A nanobody against the acyl carrier protein of Tissierellia

Target, acyl carrier protein: MVFEKVKEFLQNAFKGKEINLDTKFREDLQADSIKVLSVIMDIEDEYNLELDEETIRSIVTVRDLVEYIEKNI

Starting nanobody, numbered sequentially along the chain: EVQLVESGGGVVQPGGSLRLSCAASGFAKYIISEAWYRQAAGIERELIASIDLFDDTYYVDSVKGRFTISRDNSENTMYLQMNSLRAEDTGLYYCARRYLDYGPYTYWGQGTLVTVSS

Co-folded model of the target and the binder:
């Protein structure tokens, strides 16, 4: 499932953090721009996707990212 | 490649204001942050303000409360509003963009001169 793969990427990027669909990148993970973009690059490589900046900015929760991926694969 | 062009520099009296613009063109996907640097004669460029992907800002202490960084993503343009200018603000102002592409890269504009004098 998409969530399980995304969770794997996020656990590697944010060691020791709890990852669920309601987890917020900024508030719960304290993600900086480099971390967010690095995760996005991994997602693009895994699913052969291209996310534009507007889409990246709109992603607030893990659910937002998972739903975007599911809609576009 | 990204190209950055600054504008809005000039001569202004102490206490005055200027608004700098930085227009970007070219292909750019993984923008980490955007920033303004200043270089006074004989010293290294100094980061004075930046804005990241999440609109979080940084200002060096010497400009806090006087300078405001902002951007208009629809026009691919960043701004620096400079108020209460002082003689020590005189220098060459550069905009910069930091990208993530096989590692962080920084692209620089050519600079716009700001002179604060009586």
């Amino acid at each position: 499932m998409v969530f399980e793969k995304v969770k794997e990427f996020l656990q590697n990027a944010f060691k020791g953090k709890e990852i669920n669909l309601d987890t917020k990148f900024r508030e719960d993970l304290q993600a900086d721009s480099i971390k967010v973009l690095s995760v996005i690059m991994d997602i693009e490589d895994e699913y052969n996707l291209e996310l534009d900046e507007e889409t990246i900015r709109s992603i607030v929760t893990v659910r937002d990212l998972v739903e975007y991926i599911e809609k576009n694969i | 490649e990204v190209q950055l062009v600054e504008s809005g520099g000039g001569v202004v009296q102490p206490g005055g204001s200027l608004r700098l613009s930085c227009a970007a063109s070219g292909f750019a996907k993984y923008i980490i942050s955007e920033a303004w640097y200043r270089q006074a004669a004989g010293i290294e460029r100094e980061l004075i303000a930046s804005i990241d992907l999440f609109d979080d800002t940084y200002y060096v202490d010497s400009v806090k409360g006087r300078f405001t960084i902002s951007r208009d993503n629809s026009e691919n343009t960043m701004y620096l509003q400079m108020n209460s200018l002082r003689a020590e603000d005189t220098g060459l102002y550069y905009c910069a963009r930091r990208y993530l592409d096989y590692g962080p890269y920084t692209y620089w504009g050519q600079g716009t001169l700001v002179t604060v004098s009586s």

Every structure and binding outcome here was computed, and none was measured.

1. The first mutant combined I32Y in CDR1 with L53R in CDR2. Binder I32 had rested against target I34 and L37, and binder L53 against target S33, L37 and R57, both also making backbone hydrogen bonds. The prediction was that binding went down. No reliable pose emerged, perhaps because the larger, more polar side chains suited this patch poorly. The starting sequence remained the working design.

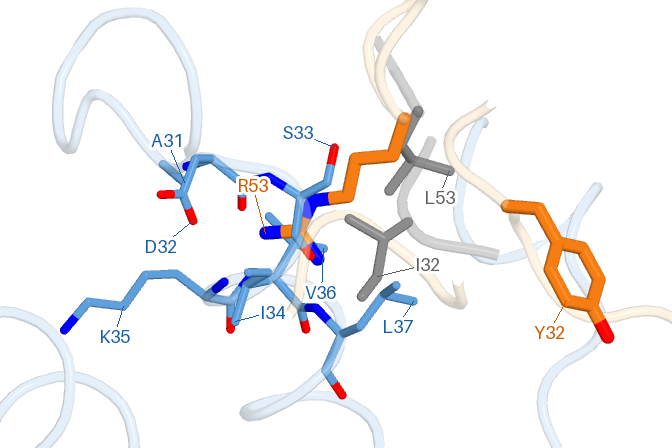
L53R and I32Y overlaid on the earlier pose, with old side chains gray, new ones orange and target residues, including S33, I34 and L37, blue. Each close-up shows one of several predicted models, with close polar atoms joined by dashes; the description keeps to bonds found in a majority of the models.

2. F54D put a carboxylate in place of a CDR2 ring that had lain against target R26, D32 and V36. Relative to the working design, it lowered predicted affinity and was dropped. The complex could not be modelled with confidence. Aspartate probably gave up nonpolar contact while bringing a like charge toward target D32.

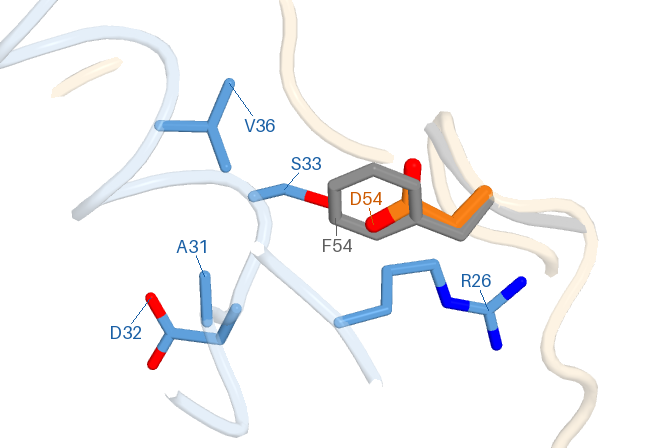
F54D overlaid on the earlier pose, near target R26, D32 and V36.

3. I32W and L53V enlarged one aliphatic side chain and shortened another, where both had touched target L37 and bonded to target S33 through the backbone. The mutant was judged a probably weaker binder and set aside. Its placement was uncertain. Tryptophan may have crowded the surface, or valine fallen short of it.

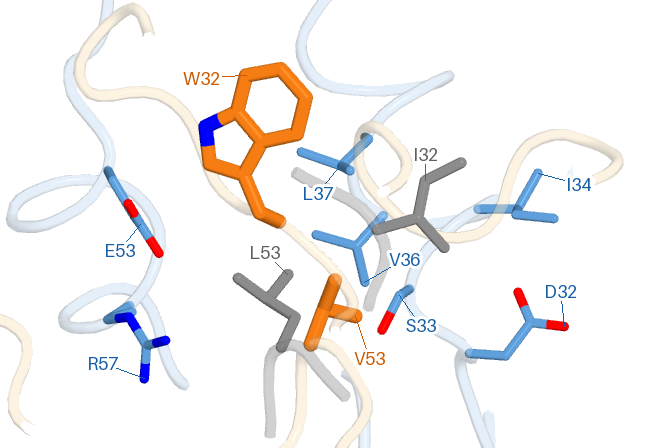
L53V and I32W overlaid on the earlier pose, near target S33, I34, L37 and R57.

4. D52S removed the charge from a CDR2 residue that had only grazed target S33. With this mutation, modelled affinity was roughly preserved, and the working design kept its aspartate. Serine grazed the same residue, and binder L100 gained contact with target I34. The carboxylate apparently contributed little at this stage.

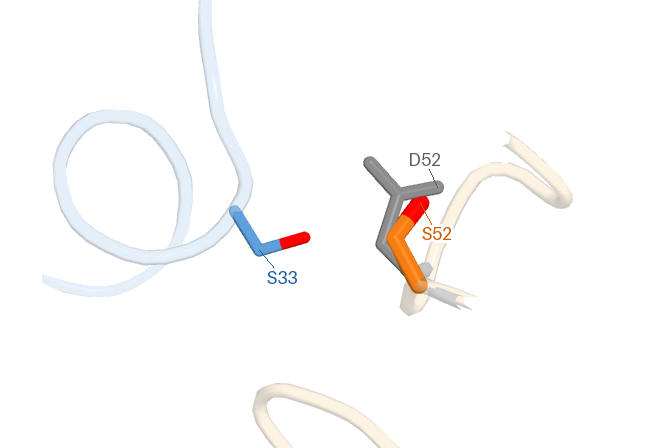
D52S beside target S33.

5. K29N and F54Q introduced neutral amides. Binder K29 had formed a salt bridge with target E44, while F54 had covered target R26, D32 and V36. The computed verdict was weaker binding, and neither mutation was kept. No dependable pose was found; loss of the charge pair, the ring or both could have been responsible.

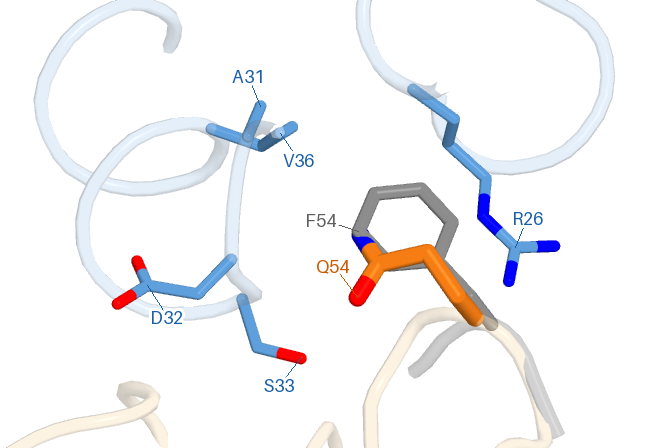
F54Q overlaid on the earlier pose, near target R26, D32 and V36.

6. Y30H and I31L changed neighbours in CDR1. Y30 had lain across target L37, M41 and E44, hydrogen bonding to the last, while I31 had scarcely reached target L37 and E53. Against the working design, the pair raised predicted affinity and was carried forward. Histidine kept the hydrogen bond and the contacts with L37 and M41, and leucine settled against E53. Leucine branches farther from the backbone, which may have improved the fit, but neither mutation was tested alone.

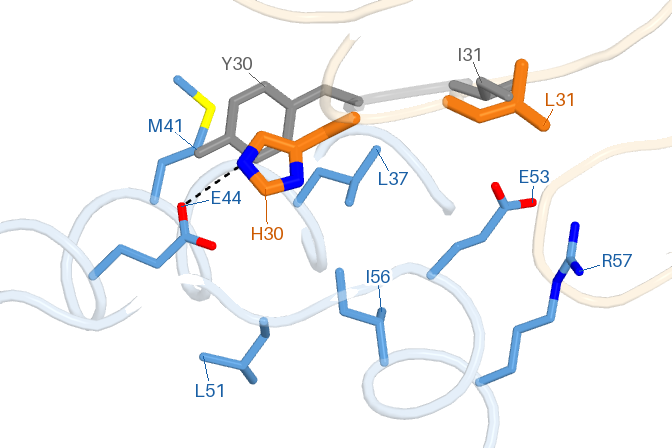
Y30H and I31L with target L37, M41, E44 and E53.

7. D52Y was paired with F54H. By now binder D52 hydrogen bonded to target S33, and F54 touched target R26, S33 and V36, with a backbone hydrogen bond to R26. This was assessed as probably a poorer binder and discarded. With no trustworthy pose, excess bulk at position 52 and a more polar ring at 54 were both plausible causes.

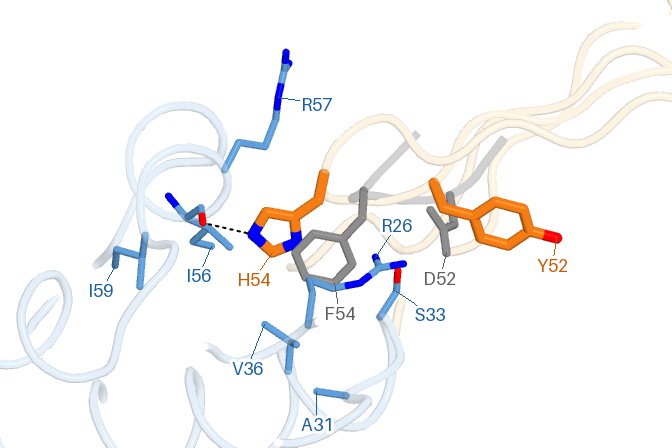
F54H and D52Y with target R26, S33, V36 and R57.

8. D55Y replaced a CDR2 aspartate that had made no lasting contact with the target. Where tyrosine was introduced, predicted affinity climbed, and the mutant became the working design. Y55 lay against target R57 and hydrogen bonded to it, while binder L53 gained contact with target E53. Tyrosine probably suited the arginine because it offered both a broad aromatic face and a polar hydroxyl.

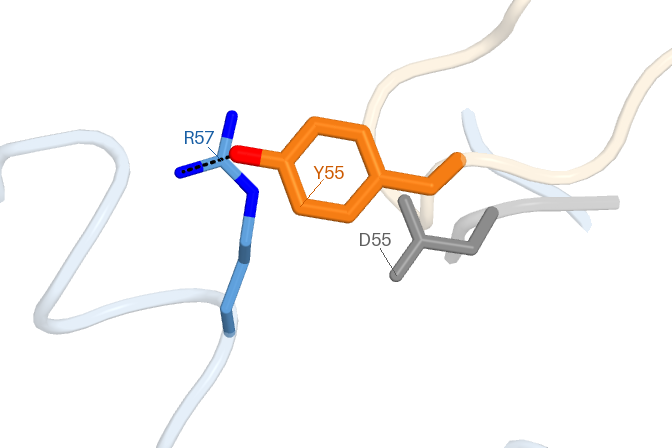
D55Y beside target R57.

9. F54H was next made alone, altering a ring that now touched target R26, V36 and R57. The prediction was that binding fell sharply, so phenylalanine stayed. The mutant could not be placed reliably. Aromatic character alone seemed insufficient: the smaller, polar imidazole was probably a poor partner for valine and the aliphatic stems of the arginines.

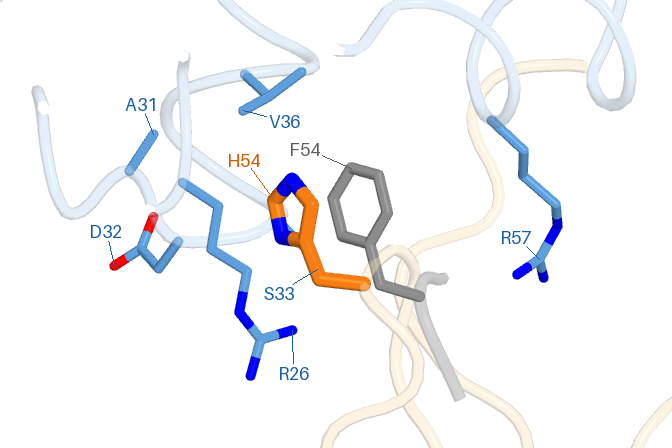
F54H with target R26, V36 and R57.

10. L53Y and Y55I moved the tyrosine within CDR2. L53 had touched target L37 and E53 and made a backbone hydrogen bond with target R57, the partner of Y55. With the working design as baseline, the pair greatly lowered modelled affinity and was rejected. Y53 met target S33, V36, I56 and R57 and bonded to the I56 backbone, while binder F54 gained contacts with target R26 and D32. However, I55 found no stable partner, and binder D52 lost its bond to S33. The new contacts apparently could not replace those surrendered.

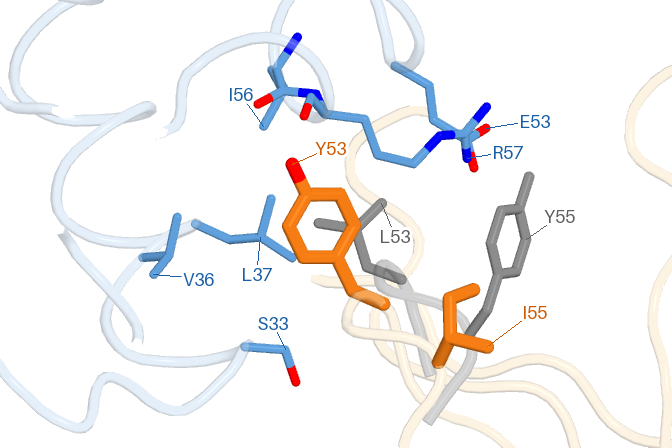
L53Y and Y55I with target S33, V36, L37, E53, I56 and R57.

11. D56A removed the CDR2 carboxylate that had formed a salt bridge with target R26. It was predicted to be a roughly neutral change and was not adopted. Alanine made no persistent contact. The bridge may have been worth little, as often happens when charged groups must shed water to pair.

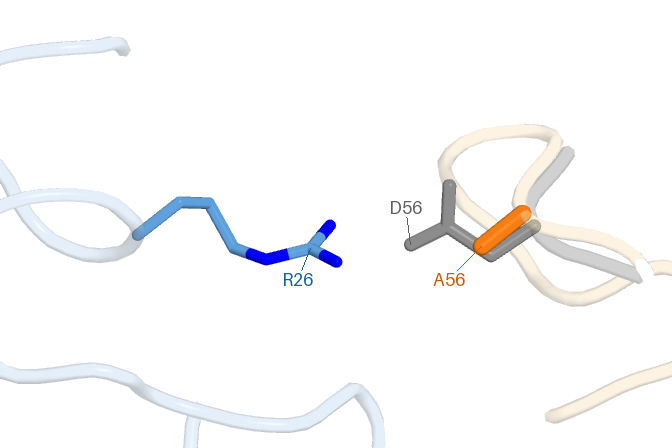
D56A beside target R26.

12. L31R and Y55F placed a charge where leucine had touched target E53 and removed the hydroxyl from the ring beside target R57. With both in place, expected affinity dropped steeply, and the working design stood. No convincing pose showed the new arginine pairing with E53. Its length and charge may have been hard to accommodate, although the missing hydroxyl could also have mattered.

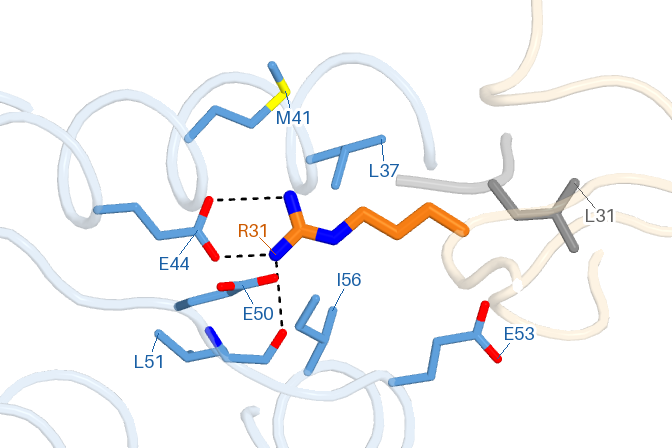
L31R with target L37, M41, E44, E50 and E53.

13. H30Y restored the original tyrosine, and P104I replaced a CDR3 proline that had no steady partner. H30 had touched target L37 and M41 and hydrogen bonded to target E44. The computed verdict was stronger binding, and both mutations entered the working design. Y30 kept those interactions and also lay against E44, binder K29 regained its salt bridge to E44, and I104 brushed target I34. Fuller contact around E44 or a change in CDR3 shape could have explained the gain. The result also cast doubt on histidine as the source of the improvement in mutant 6.

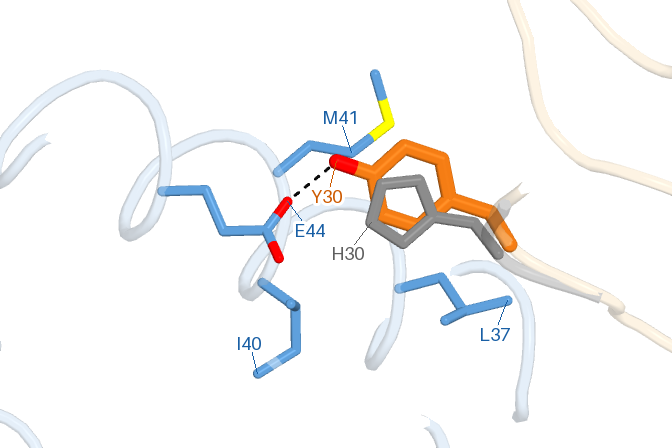
H30Y with target L37, I40, M41 and E44.

14. L100F and I104P both altered CDR3, where L100 had rested on target L37 and M41, and I104 had skimmed target I34. The mutant was judged a probably weaker binder and was not retained. F100 spread over target I34, L37, S38 and M41, and binder Y102 reached M41, but P104 made no lasting contact and binder D52 lost its bond to target S33. The larger ring may have shifted the binder, or proline may have undone a benefit of isoleucine.

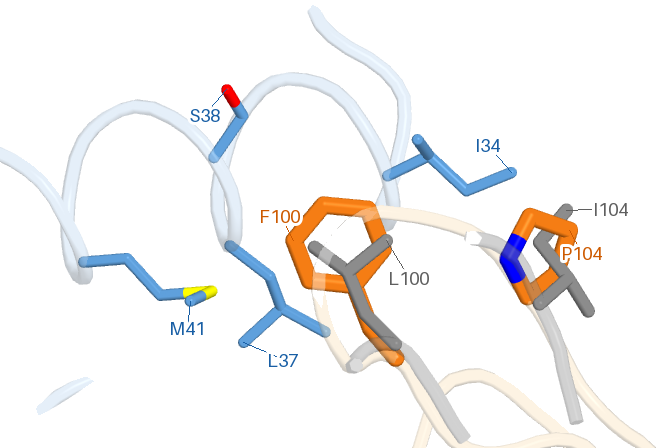
L100F and I104P with target I34, L37, S38 and M41.

15. E34M changed a glutamate in the binder's CDR1 that had no stable contact with the target. With methionine there, predicted affinity held about level, and the mutation was left out. Methionine likewise found no partner. Binder Y55 lost its hydrogen bond to target R57, hinting that this bond mattered less than the packing of the ring.

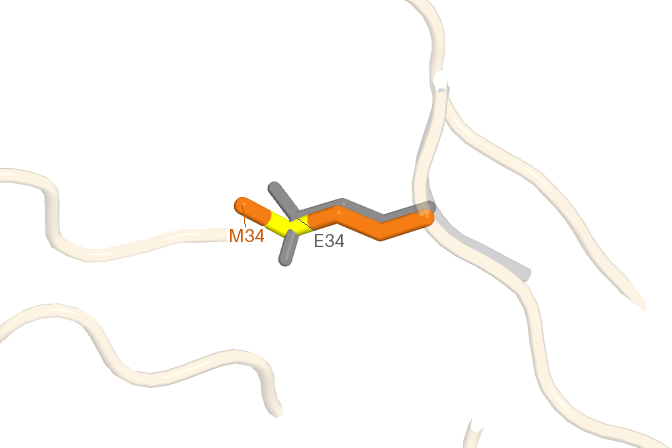
E34M, with no target residue near enough to be drawn.

16. L53Q and Y55E put polar side chains where leucine had touched target L37 and E53 and tyrosine had engaged target R57. The prediction was that binding went far down, and the working design was unchanged. No credible pose was obtained. Glutamate could in principle have paired with R57, but any such attraction apparently failed to offset the loss of nonpolar surface.

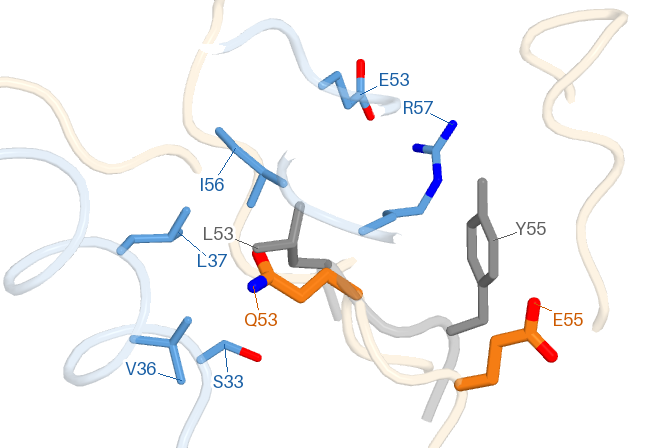
L53Q and Y55E with target L37, E53, I56 and R57.

The best design overall was mutant 13, which differed from the start by I31L, D55Y and P104I. It was predicted to bind far better than the starting nanobody, with moderate confidence in the modelled interface.

Final sequence: EVQLVESGGGVVQPGGSLRLSCAASGFAKYLISEAWYRQAAGIERELIASIDLFYDTYYVDSVKGRFTISRDNSENTMYLQMNSLRAEDTGLYYCARRYLDYGIYTYWGQGTLVTVSS

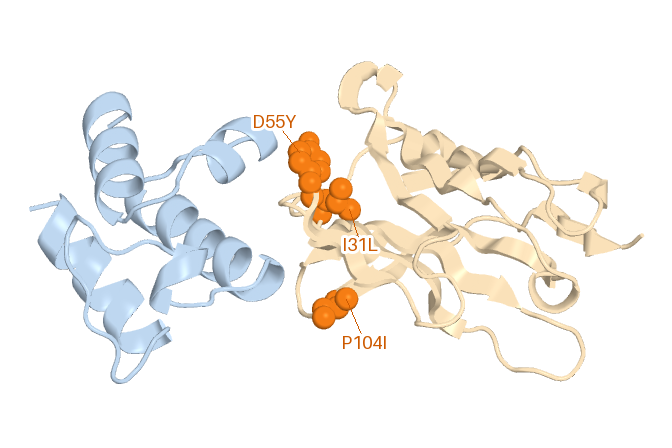
The whole final complex, with the target pale blue, the binder pale orange and the side chains that differ from the start as orange spheres.

The predictions favored a binder that covered target L37 and M41 with Y30 and L100, with Y30 also hydrogen bonding to target E44 and K29 supplying a salt bridge. Aliphatic side chains at binder positions 31, 32 and 53 extended that surface over target I34, L37 and E53. The clearest evidence, from single mutations, concerned CDR2: position 54 favored phenylalanine against target R26, V36 and R57, and position 55 favored tyrosine against R57. Binder D52 and D56 made polar contacts with target S33 and R26, yet each tolerated a small neutral replacement when tested. Isoleucine at 104 accompanied a gain, but its own share was unresolved.

The predictions disfavored polar or charged replacements for F54, even histidine. Every mutant that replaced L53, enlarged I32 or L100, put arginine at 31 or gave up Y55 also fared worse, although each carried a second mutation. Overall, the modelled target preferred well-fitted aliphatic and aromatic side chains, even beside its charged residues, to added bulk or new charges.